Engineer: The surface to be covered spans helices, a strand and nearby loops of a bacterial nucleotidyltransferase, with a mixture of aromatic and charged side chains.

The target sequence is MAIRQEQYEKIKELAQSYGATRIILFRSAVDNPEAARDIDIACDGVRGWKLYELAARLEEELHTPFDVVPLTPPTRFTELVEKRGRVLL

The starting minibinder, 94 residues long, is MDEALEAFRRLLRAILESGKHAGDPNVRRAVAEFYREGTVDAAERLTQALLMAHPSPEVERLQKMMRRIYARLAARGAKPELERKLRELARRLQ

This is the structural model for those sequences.
Amino acid sequence: MAIRQEQYEKIKELAQSYGATRIILFRSAVDNPEAARDIDIACDGVRGWKLYELAARLEEELHTPFDVVPLTPPTRFTELVEKRGRVLL
Amino acid sequence: MDEALEAFRRLLRAILESGKHAGDPNVRRAVAEFYREGTVDAAERLTQALLMAHPSPEVERLQKMMRRIYARLAARGAKPELERKLRELARRLQ
Repeated sequence: MAIRQEQYEKIKELAQSYGATRIILFRSAVDNPEAARDIDIACDGVRGWKLYELAARLEEELHTPFDVVPLTPPTRFTELVEKRGRVLL
Repeated sequence: MDEALEAFRRLLRAILESGKHAGDPNVRRAVAEFYREGTVDAAERLTQALLMAHPSPEVERLQKMMRRIYARLAARGAKPELERKLRELARRLQ
């Protein structure tokens, strides 16, 4: 799925309202936009259950499933996200 | 919700029974913690420990499945209901 500019702005607004300090788009929306897919974002600053609340809010507002993952603590996976992803904030 | 949790349980059991993660001390610790607590947080730590020990398509599917269950229940404010079901799920896996 291709992400429009207005959707980028909505993602940033919602994530920031939940406390996000960093937002990185990654994986399938970058690699294969033609398929009907969820949108993967990683963020910092959103803790615990609120991360899942953010994912639910994003799905509601943008009408597509989101996976939201924390950037902290750092792991091999989060390093790849930071290296290959598209930084939104 | 019950169908999604059953699918999650079946995939988690298959991953654990595969033996691919059995030698990892962080996985063993996370399994024991999940069996003891049955919380949303313990389940998340378990899926993360599995991914860190041996990233694989089935563990990635498990984690995405968990996150979608959690997001849908967060939308309904149903965390206590989920934790009751996770405790039951953990007991059945033992």

Analyst: Every structure here, and every gain, loss or neutral effect, is a computational estimate rather than a measurement. Each design is compared with the parent sequence, meaning the best one so far.

Engineer: What does Glu60Asp do in the binder's fourth helix?

Analyst: The starting binder cannot be placed reliably on the target, so Glu60 has no known partners. Predicted binding is unchanged, and the parent sequence stays. The shorter acid finds no lasting contact.

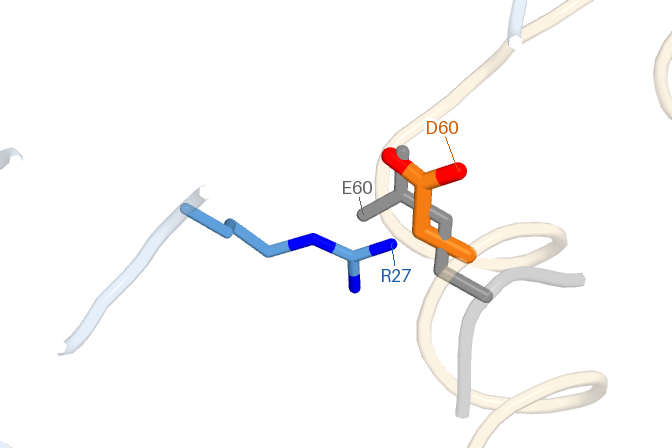
Glu60Asp is shown with target Arg27, with the old side chain gray, the new one orange and target residues blue. These views use one predicted model apiece and draw its polar contacts as dashes; the description keeps to bonds found in a majority of the models.

Engineer: And Leu51Tyr, in the third helix?

Analyst: Leu51's partners are equally uncertain. This substitution is predicted to strengthen binding greatly, and it is carried forward. The tyrosine lies against target Phe77 and hydrogen-bonds to its backbone. Pairing two aromatic rings probably helps anchor the binder.

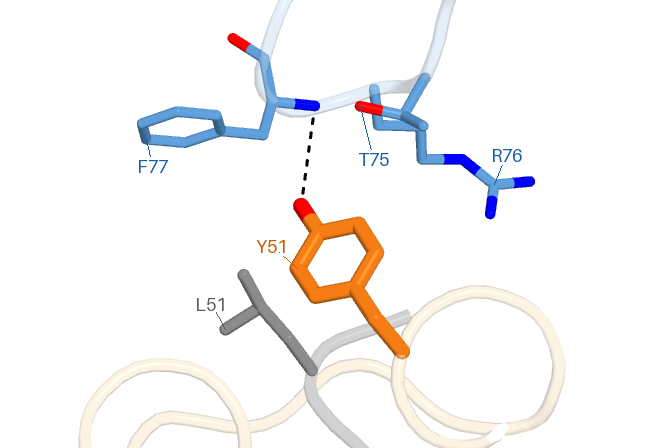
Leu51Tyr is shown with target Thr75, Arg76 and Phe77.

Engineer: In the fourth helix, binder Leu73 only grazes target Trp49. What about Leu73Ala?

Analyst: That design is far superior by the score and becomes the parent sequence. The alanine rests against Trp49. Removing bulk may let the helix settle closer to the large indole ring.

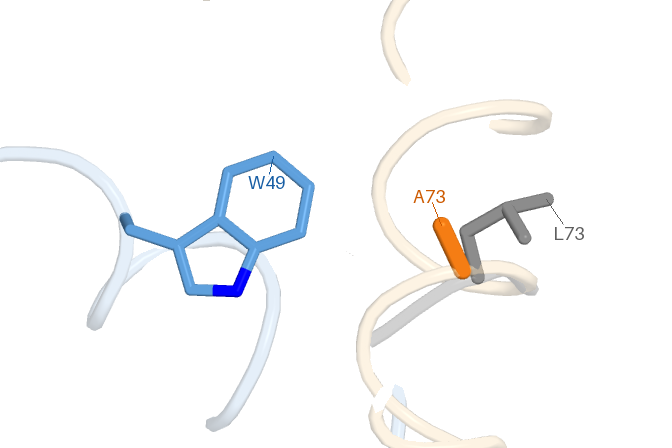
Leu73Ala is shown with target Trp49.

Engineer: Arg68Ile replaces a fourth-helix arginine that has no consistent target partner. How does it fare?

Analyst: It is much less likely to bind, by the model, and the binder loses its defined placement. The parent's contacts don't explain this. A branched, nonpolar side chain may be a poor fit near target Glu59.

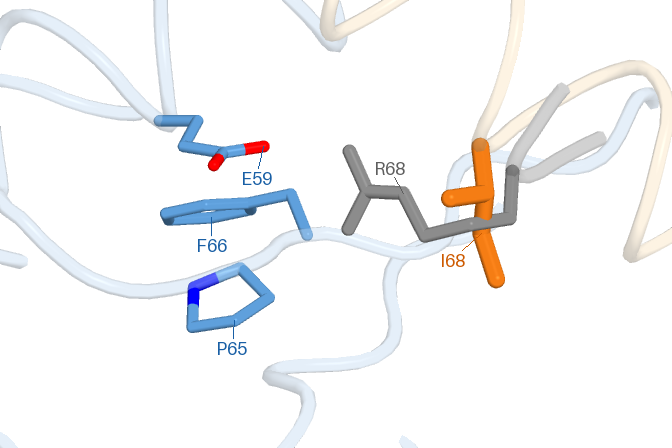
Arg68Ile is shown with target Glu59, Pro65 and Phe66.

Engineer: On the same helix, Ala74 sits against target Trp49, Tyr52 and Glu53. What happens with Ala74Tyr?

Analyst: It is predicted to weaken binding sharply and is dropped. No reliable arrangement of the complex emerges. A space that suits a methyl group probably cannot hold a tyrosine ring.

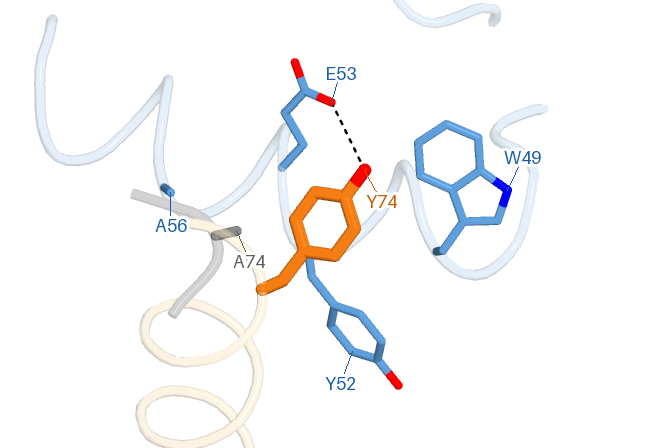
Ala74Tyr is shown with target Trp49, Tyr52, Glu53 and Ala56.

Engineer: One turn back, binder Tyr70 contacts target Trp49 and Tyr52. How does Tyr70Val compare?

Analyst: It is far inferior by the score, so tyrosine stays. Valine reaches both rings, but binder Ala73 loses target Trp49, and binder Arg67 loses target Tyr52 and Asp67. New contacts from binder Gln48 and Met52 to the target stretch from Thr75 to Phe77 don't compensate. The broad tyrosine ring may keep the fourth helix seated.

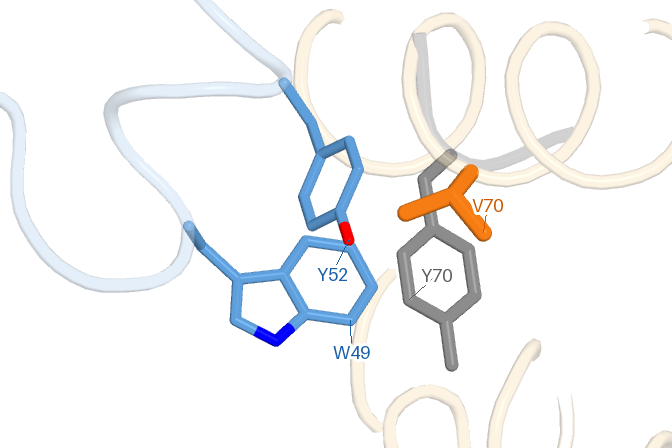
Tyr70Val is shown with target Trp49 and Tyr52.

Engineer: Glu44, on the binder's third helix, leans on target Tyr52 and hydrogen-bonds to it. What does Glu44Leu give?

Analyst: The model makes this design much less likely to bind, and it is set aside. Leucine still touches Tyr52, without the hydrogen bond, while binder Arg68 gains a salt bridge to target Asp38. Position 44 may be partly exposed to water and prefer a polar tip.

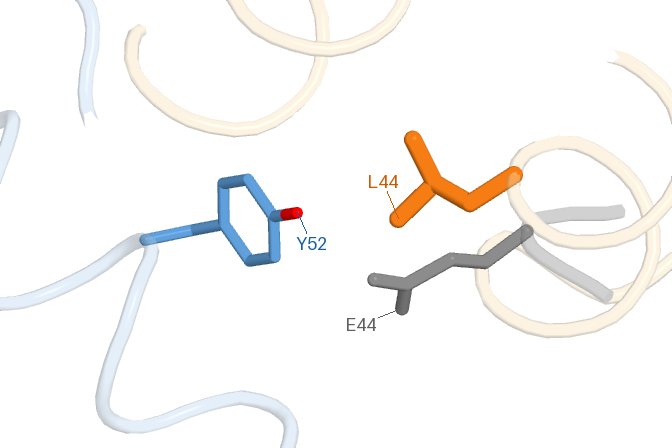
Glu44Leu is shown with target Tyr52.

Engineer: Binder Lys64, in the fourth helix, forms a salt bridge with target Asp38, touches target Asp67 and lies near the like charge of target Arg27. What about Lys64Arg?

Analyst: It is predicted to weaken binding, so lysine remains. The arginine only skims target Ser28 and Asp67, and Asp38 pairs with binder Arg68 instead. Since the charge is preserved, side-chain shape seems to matter here.

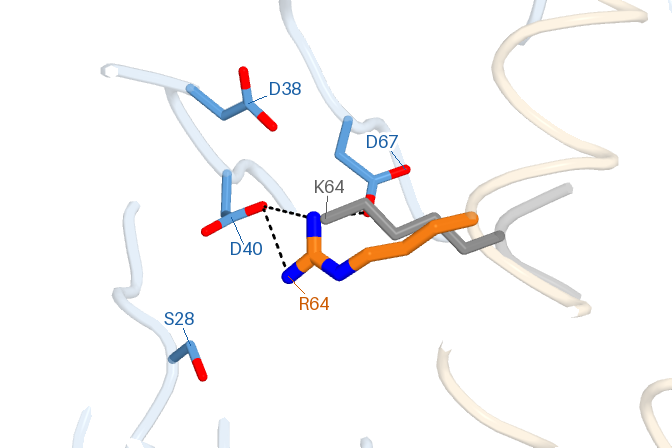
Lys64Arg is shown with target Ser28, Asp38, Asp40 and Asp67.

Engineer: In the binder's fifth helix, Leu82 rests on target Trp49. How does Leu82Met do?

Analyst: By the score it is far inferior, and it is not kept. Methionine still meets Trp49, but the binder shifts, bringing its Val40 to target Tyr52 and its Glu83 to Trp49. Leucine's branched shape may hold the arrangement better than a flexible chain does.

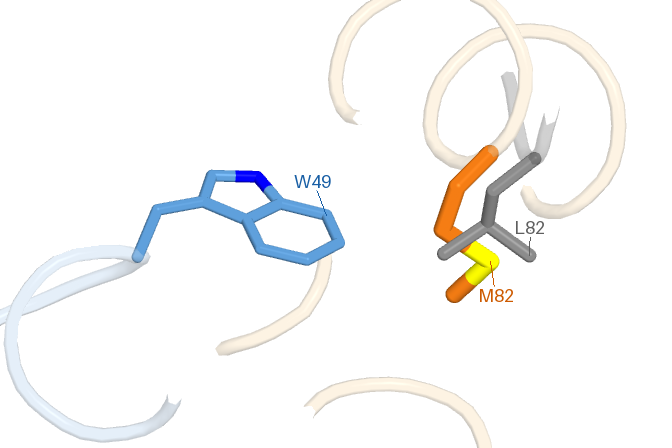
Leu82Met is shown with target Trp49.

Engineer: Binder Arg67, in the fourth helix, lies along target Tyr52 and Val69 and forms a salt bridge with target Asp67. What follows from Arg67Phe?

Analyst: Binding is predicted to weaken greatly, so arginine stays. Phenylalanine keeps both packing partners and adds target Pro70, but the salt bridge disappears. Among other rearrangements, binder Lys64 gives up target Asp38 to binder Arg68. Arginine probably suits this spot because it offers both a greasy stem and a positive tip.

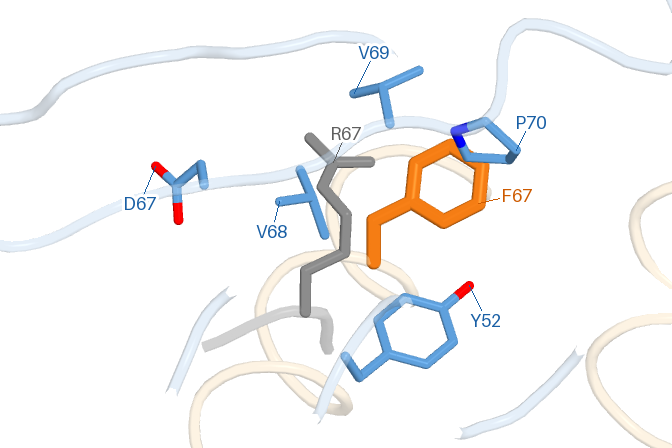
Arg67Phe is shown with target Tyr52, Asp67, Val68, Val69 and Pro70.

Engineer: Ala71, on that same helix, lightly brushes target Tyr52, Ala55 and Ala56. And Ala71Gly?

Analyst: This design is far less likely to bind, by the model, and is discarded. It has no dependable position on the target. Glycine removes the methyl group and tends to loosen helices, and either effect could contribute.

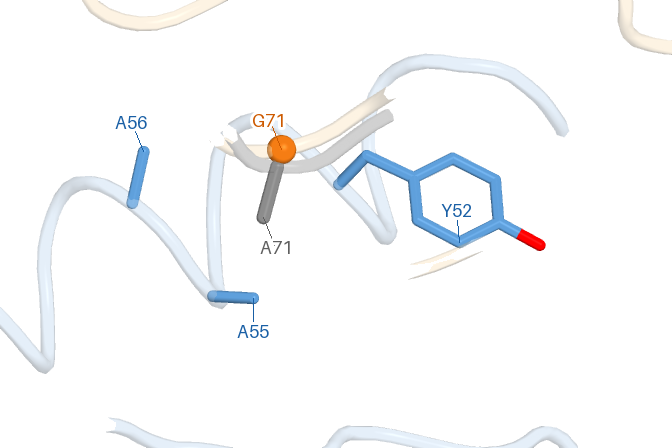
Ala71Gly is laid onto the parent's pose, with target Tyr52, Ala55 and Ala56.

Engineer: What about Ala71Thr, replacing the same lightly touching alanine?

Analyst: It is predicted to strengthen binding and joins the parent sequence. Threonine makes fuller contact with target Ala55 and Ala56. Those small residues probably leave a shallow space that a little more volume can fill.

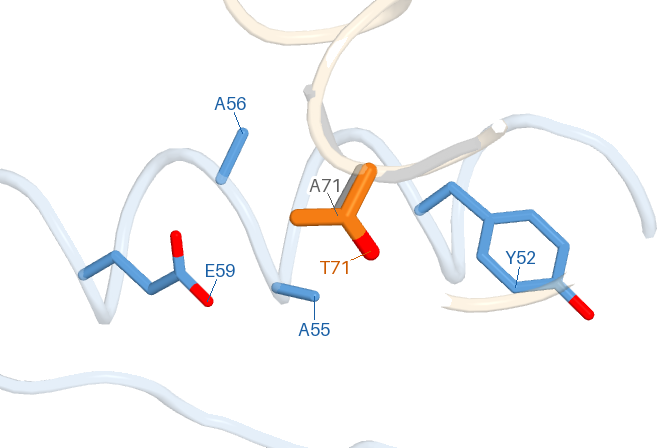
Ala71Thr is shown with target Tyr52, Ala55, Ala56 and Glu59.

Engineer: Binder Leu82 still lies against target Trp49. What does Leu82Gly do?

Analyst: The design is far inferior by the score, so leucine is retained. Glycine makes no lasting contact, and binder Glu44 loses its packing against target Tyr52, although binder Val40, Lys64 and Glu83 gain interactions. Together with the methionine result, this suggests that Trp49 needs a well-shaped nonpolar partner here.

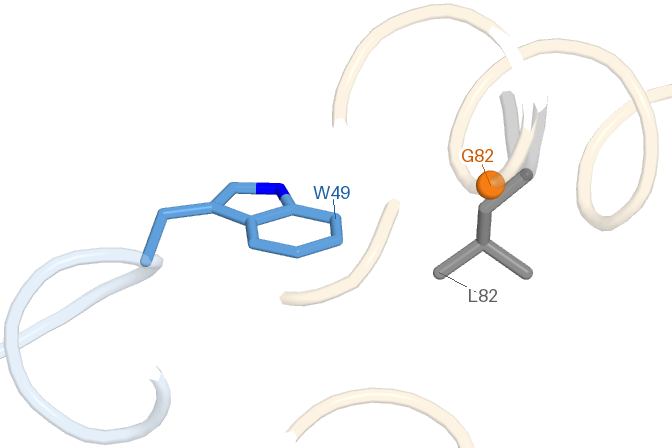
Leu82Gly is shown with target Trp49.

Engineer: In the current parent, binder Tyr51 contacts target Thr75 and Phe77. How does Tyr51Phe compare?

Analyst: It is about as likely to bind, by the model, and tyrosine stays. Phenylalanine touches both residues more lightly. The hydroxyl appears dispensable, which points to the aromatic ring as the source of the earlier gain.

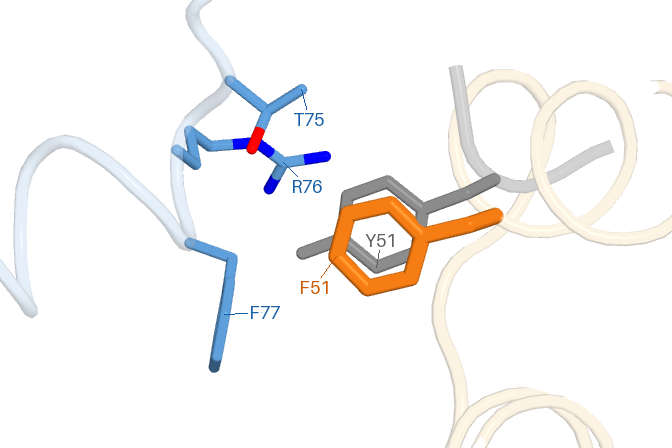
Tyr51Phe is shown with target Thr75, Arg76 and Phe77.

Engineer: Nearby on the third helix, Gln48 meets target Pro73. What happens with Gln48Trp?

Analyst: Predicted binding holds level, and the parent sequence stands. Tryptophan lies against target Thr75 instead. There seems to be room beside this loop, with one contact simply traded for another.

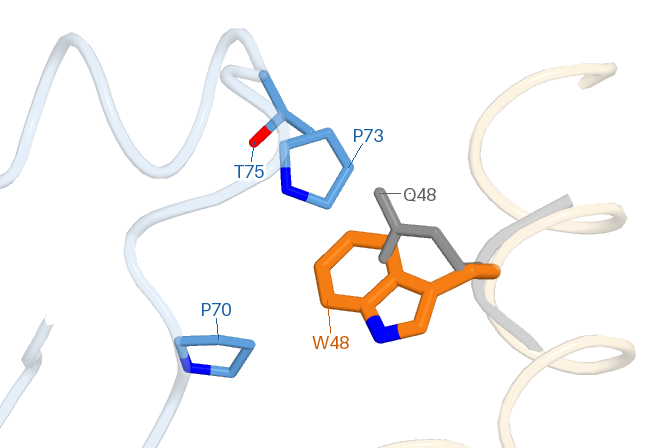
Gln48Trp is shown with target Pro70, Pro73 and Thr75.

Engineer: Met66, in the binder's fourth helix, just reaches target Tyr52. And Met66Gln?

Analyst: The two designs are comparable by the score, so methionine remains. Glutamine has no regular partner, and binder Met52 loses its contact with target Thr75. Neither lost contact appears essential.

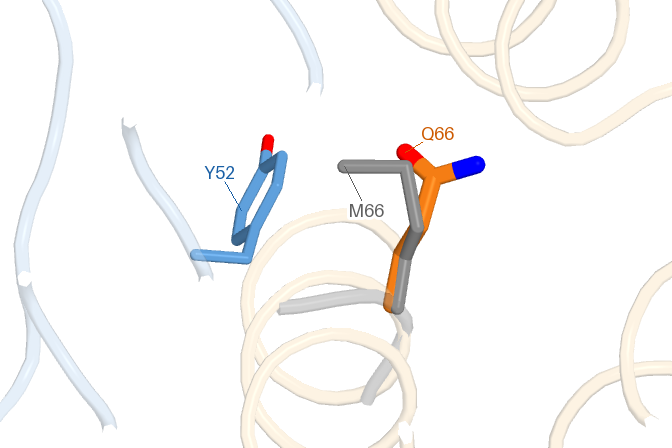
Met66Gln is shown with target Tyr52.

Engineer: Arg29Ser changes a second-helix residue with no persistent target contact. What is the effect?

Analyst: It is predicted to leave binding much the same and is not adopted. Serine doesn't engage the target either, presumably because the position is too far from the interface.

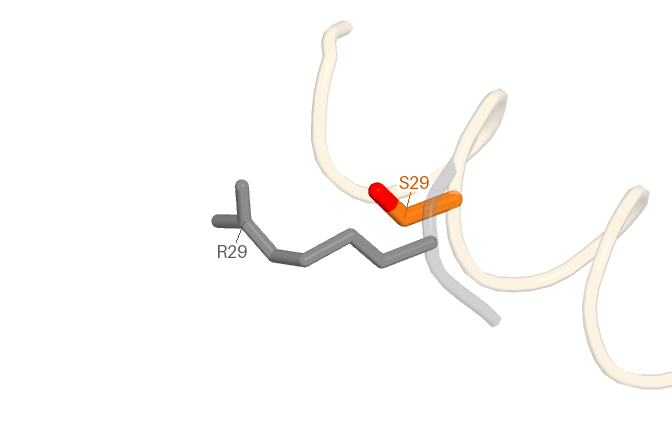
Arg29Ser is shown with no target residue close enough to draw.

Engineer: Binder Glu44 still touches and hydrogen-bonds to target Tyr52. What about Glu44Lys?

Analyst: By the model, it is neither more nor less likely to bind, and glutamate stays. Lysine only brushes target Tyr52 and Pro70. So neither the negative charge nor that hydrogen bond seems required, and leucine's penalty more plausibly comes from its nonpolar character or its shape.

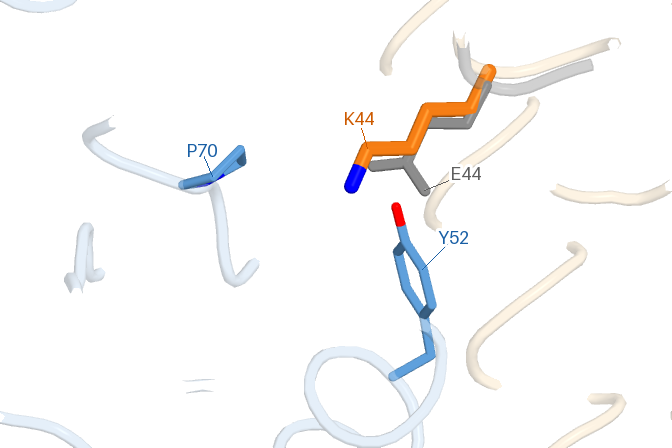
Glu44Lys is shown with target Tyr52 and Pro70.

Engineer: Asp2, in the binder's first helix, has no stable partner on the target. How does Asp2Glu fare?

Analyst: It is roughly equal by the score, leaving the parent sequence in place. Glutamate also stays clear of the target. Binder Lys64 comes near the like charge of target Arg27, at no apparent cost.

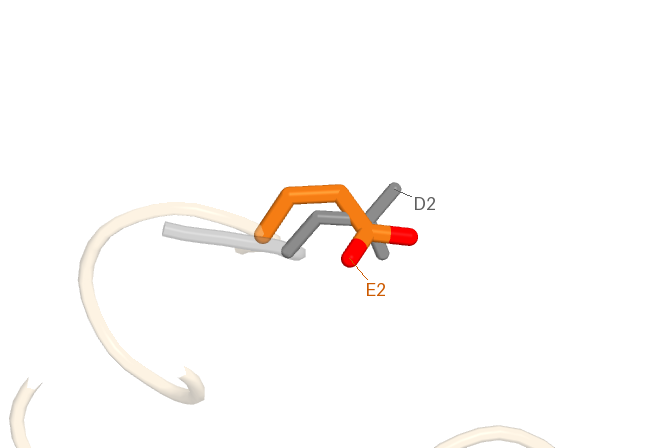
Asp2Glu is shown with no target residue near enough to include.

Engineer: Which design is best overall?

Analyst: The one carrying Leu51Tyr + Leu73Ala + Ala71Thr. It is far more likely to bind than the start, by the model, and its interface is predicted with confidence.

Its sequence is MDEALEAFRRLLRAILESGKHAGDPNVRRAVAEFYREGTVDAAERLTQALYMAHPSPEVERLQKMMRRIYTRAAARGAKPELERKLRELARRLQ

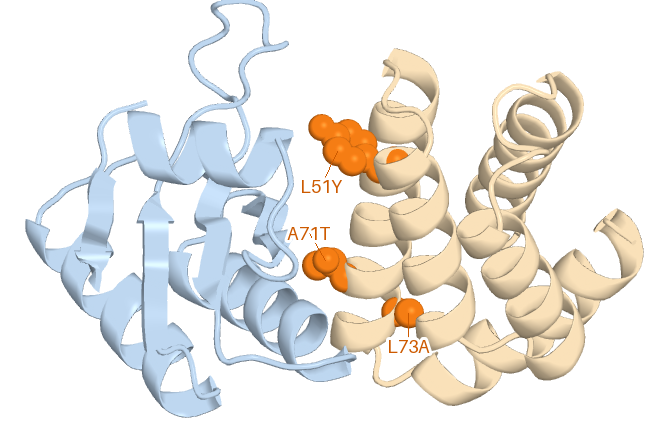
The whole complex is shown with the target pale blue, the binder pale orange and the side chains from Leu51Tyr + Leu73Ala + Ala71Thr as orange spheres.

Engineer: What does this target want from a binder?

Analyst: The predictions favor a close fit around target Trp49 and Tyr52, built from the binder's aromatic Tyr70, small Ala73 and Ala74, and branched Leu82. They also favor an aromatic ring at binder position 51 against target Phe77, and a threonine at 71 against target Ala55 and Ala56.

Beside that packing, they favor positive side chains facing the target's acids. In the best design, binder Lys64 pairs with target Asp38, binder Arg67 with target Asp67, and binder Arg68 with target Glu59, while Arg68 also hydrogen-bonds to the backbone of target Phe66. Binder position 44 accepts either glutamate or lysine, and positions 2, 29, 48, 60 and 66 tolerate the substitutions tried.

On the binder, the predictions argue against bulk at 73 or 74, valine at 70, glycine at 71, and methionine or glycine at 82. They also disfavor nonpolar replacements at 44, 67 and 68, and even arginine in place of Lys64.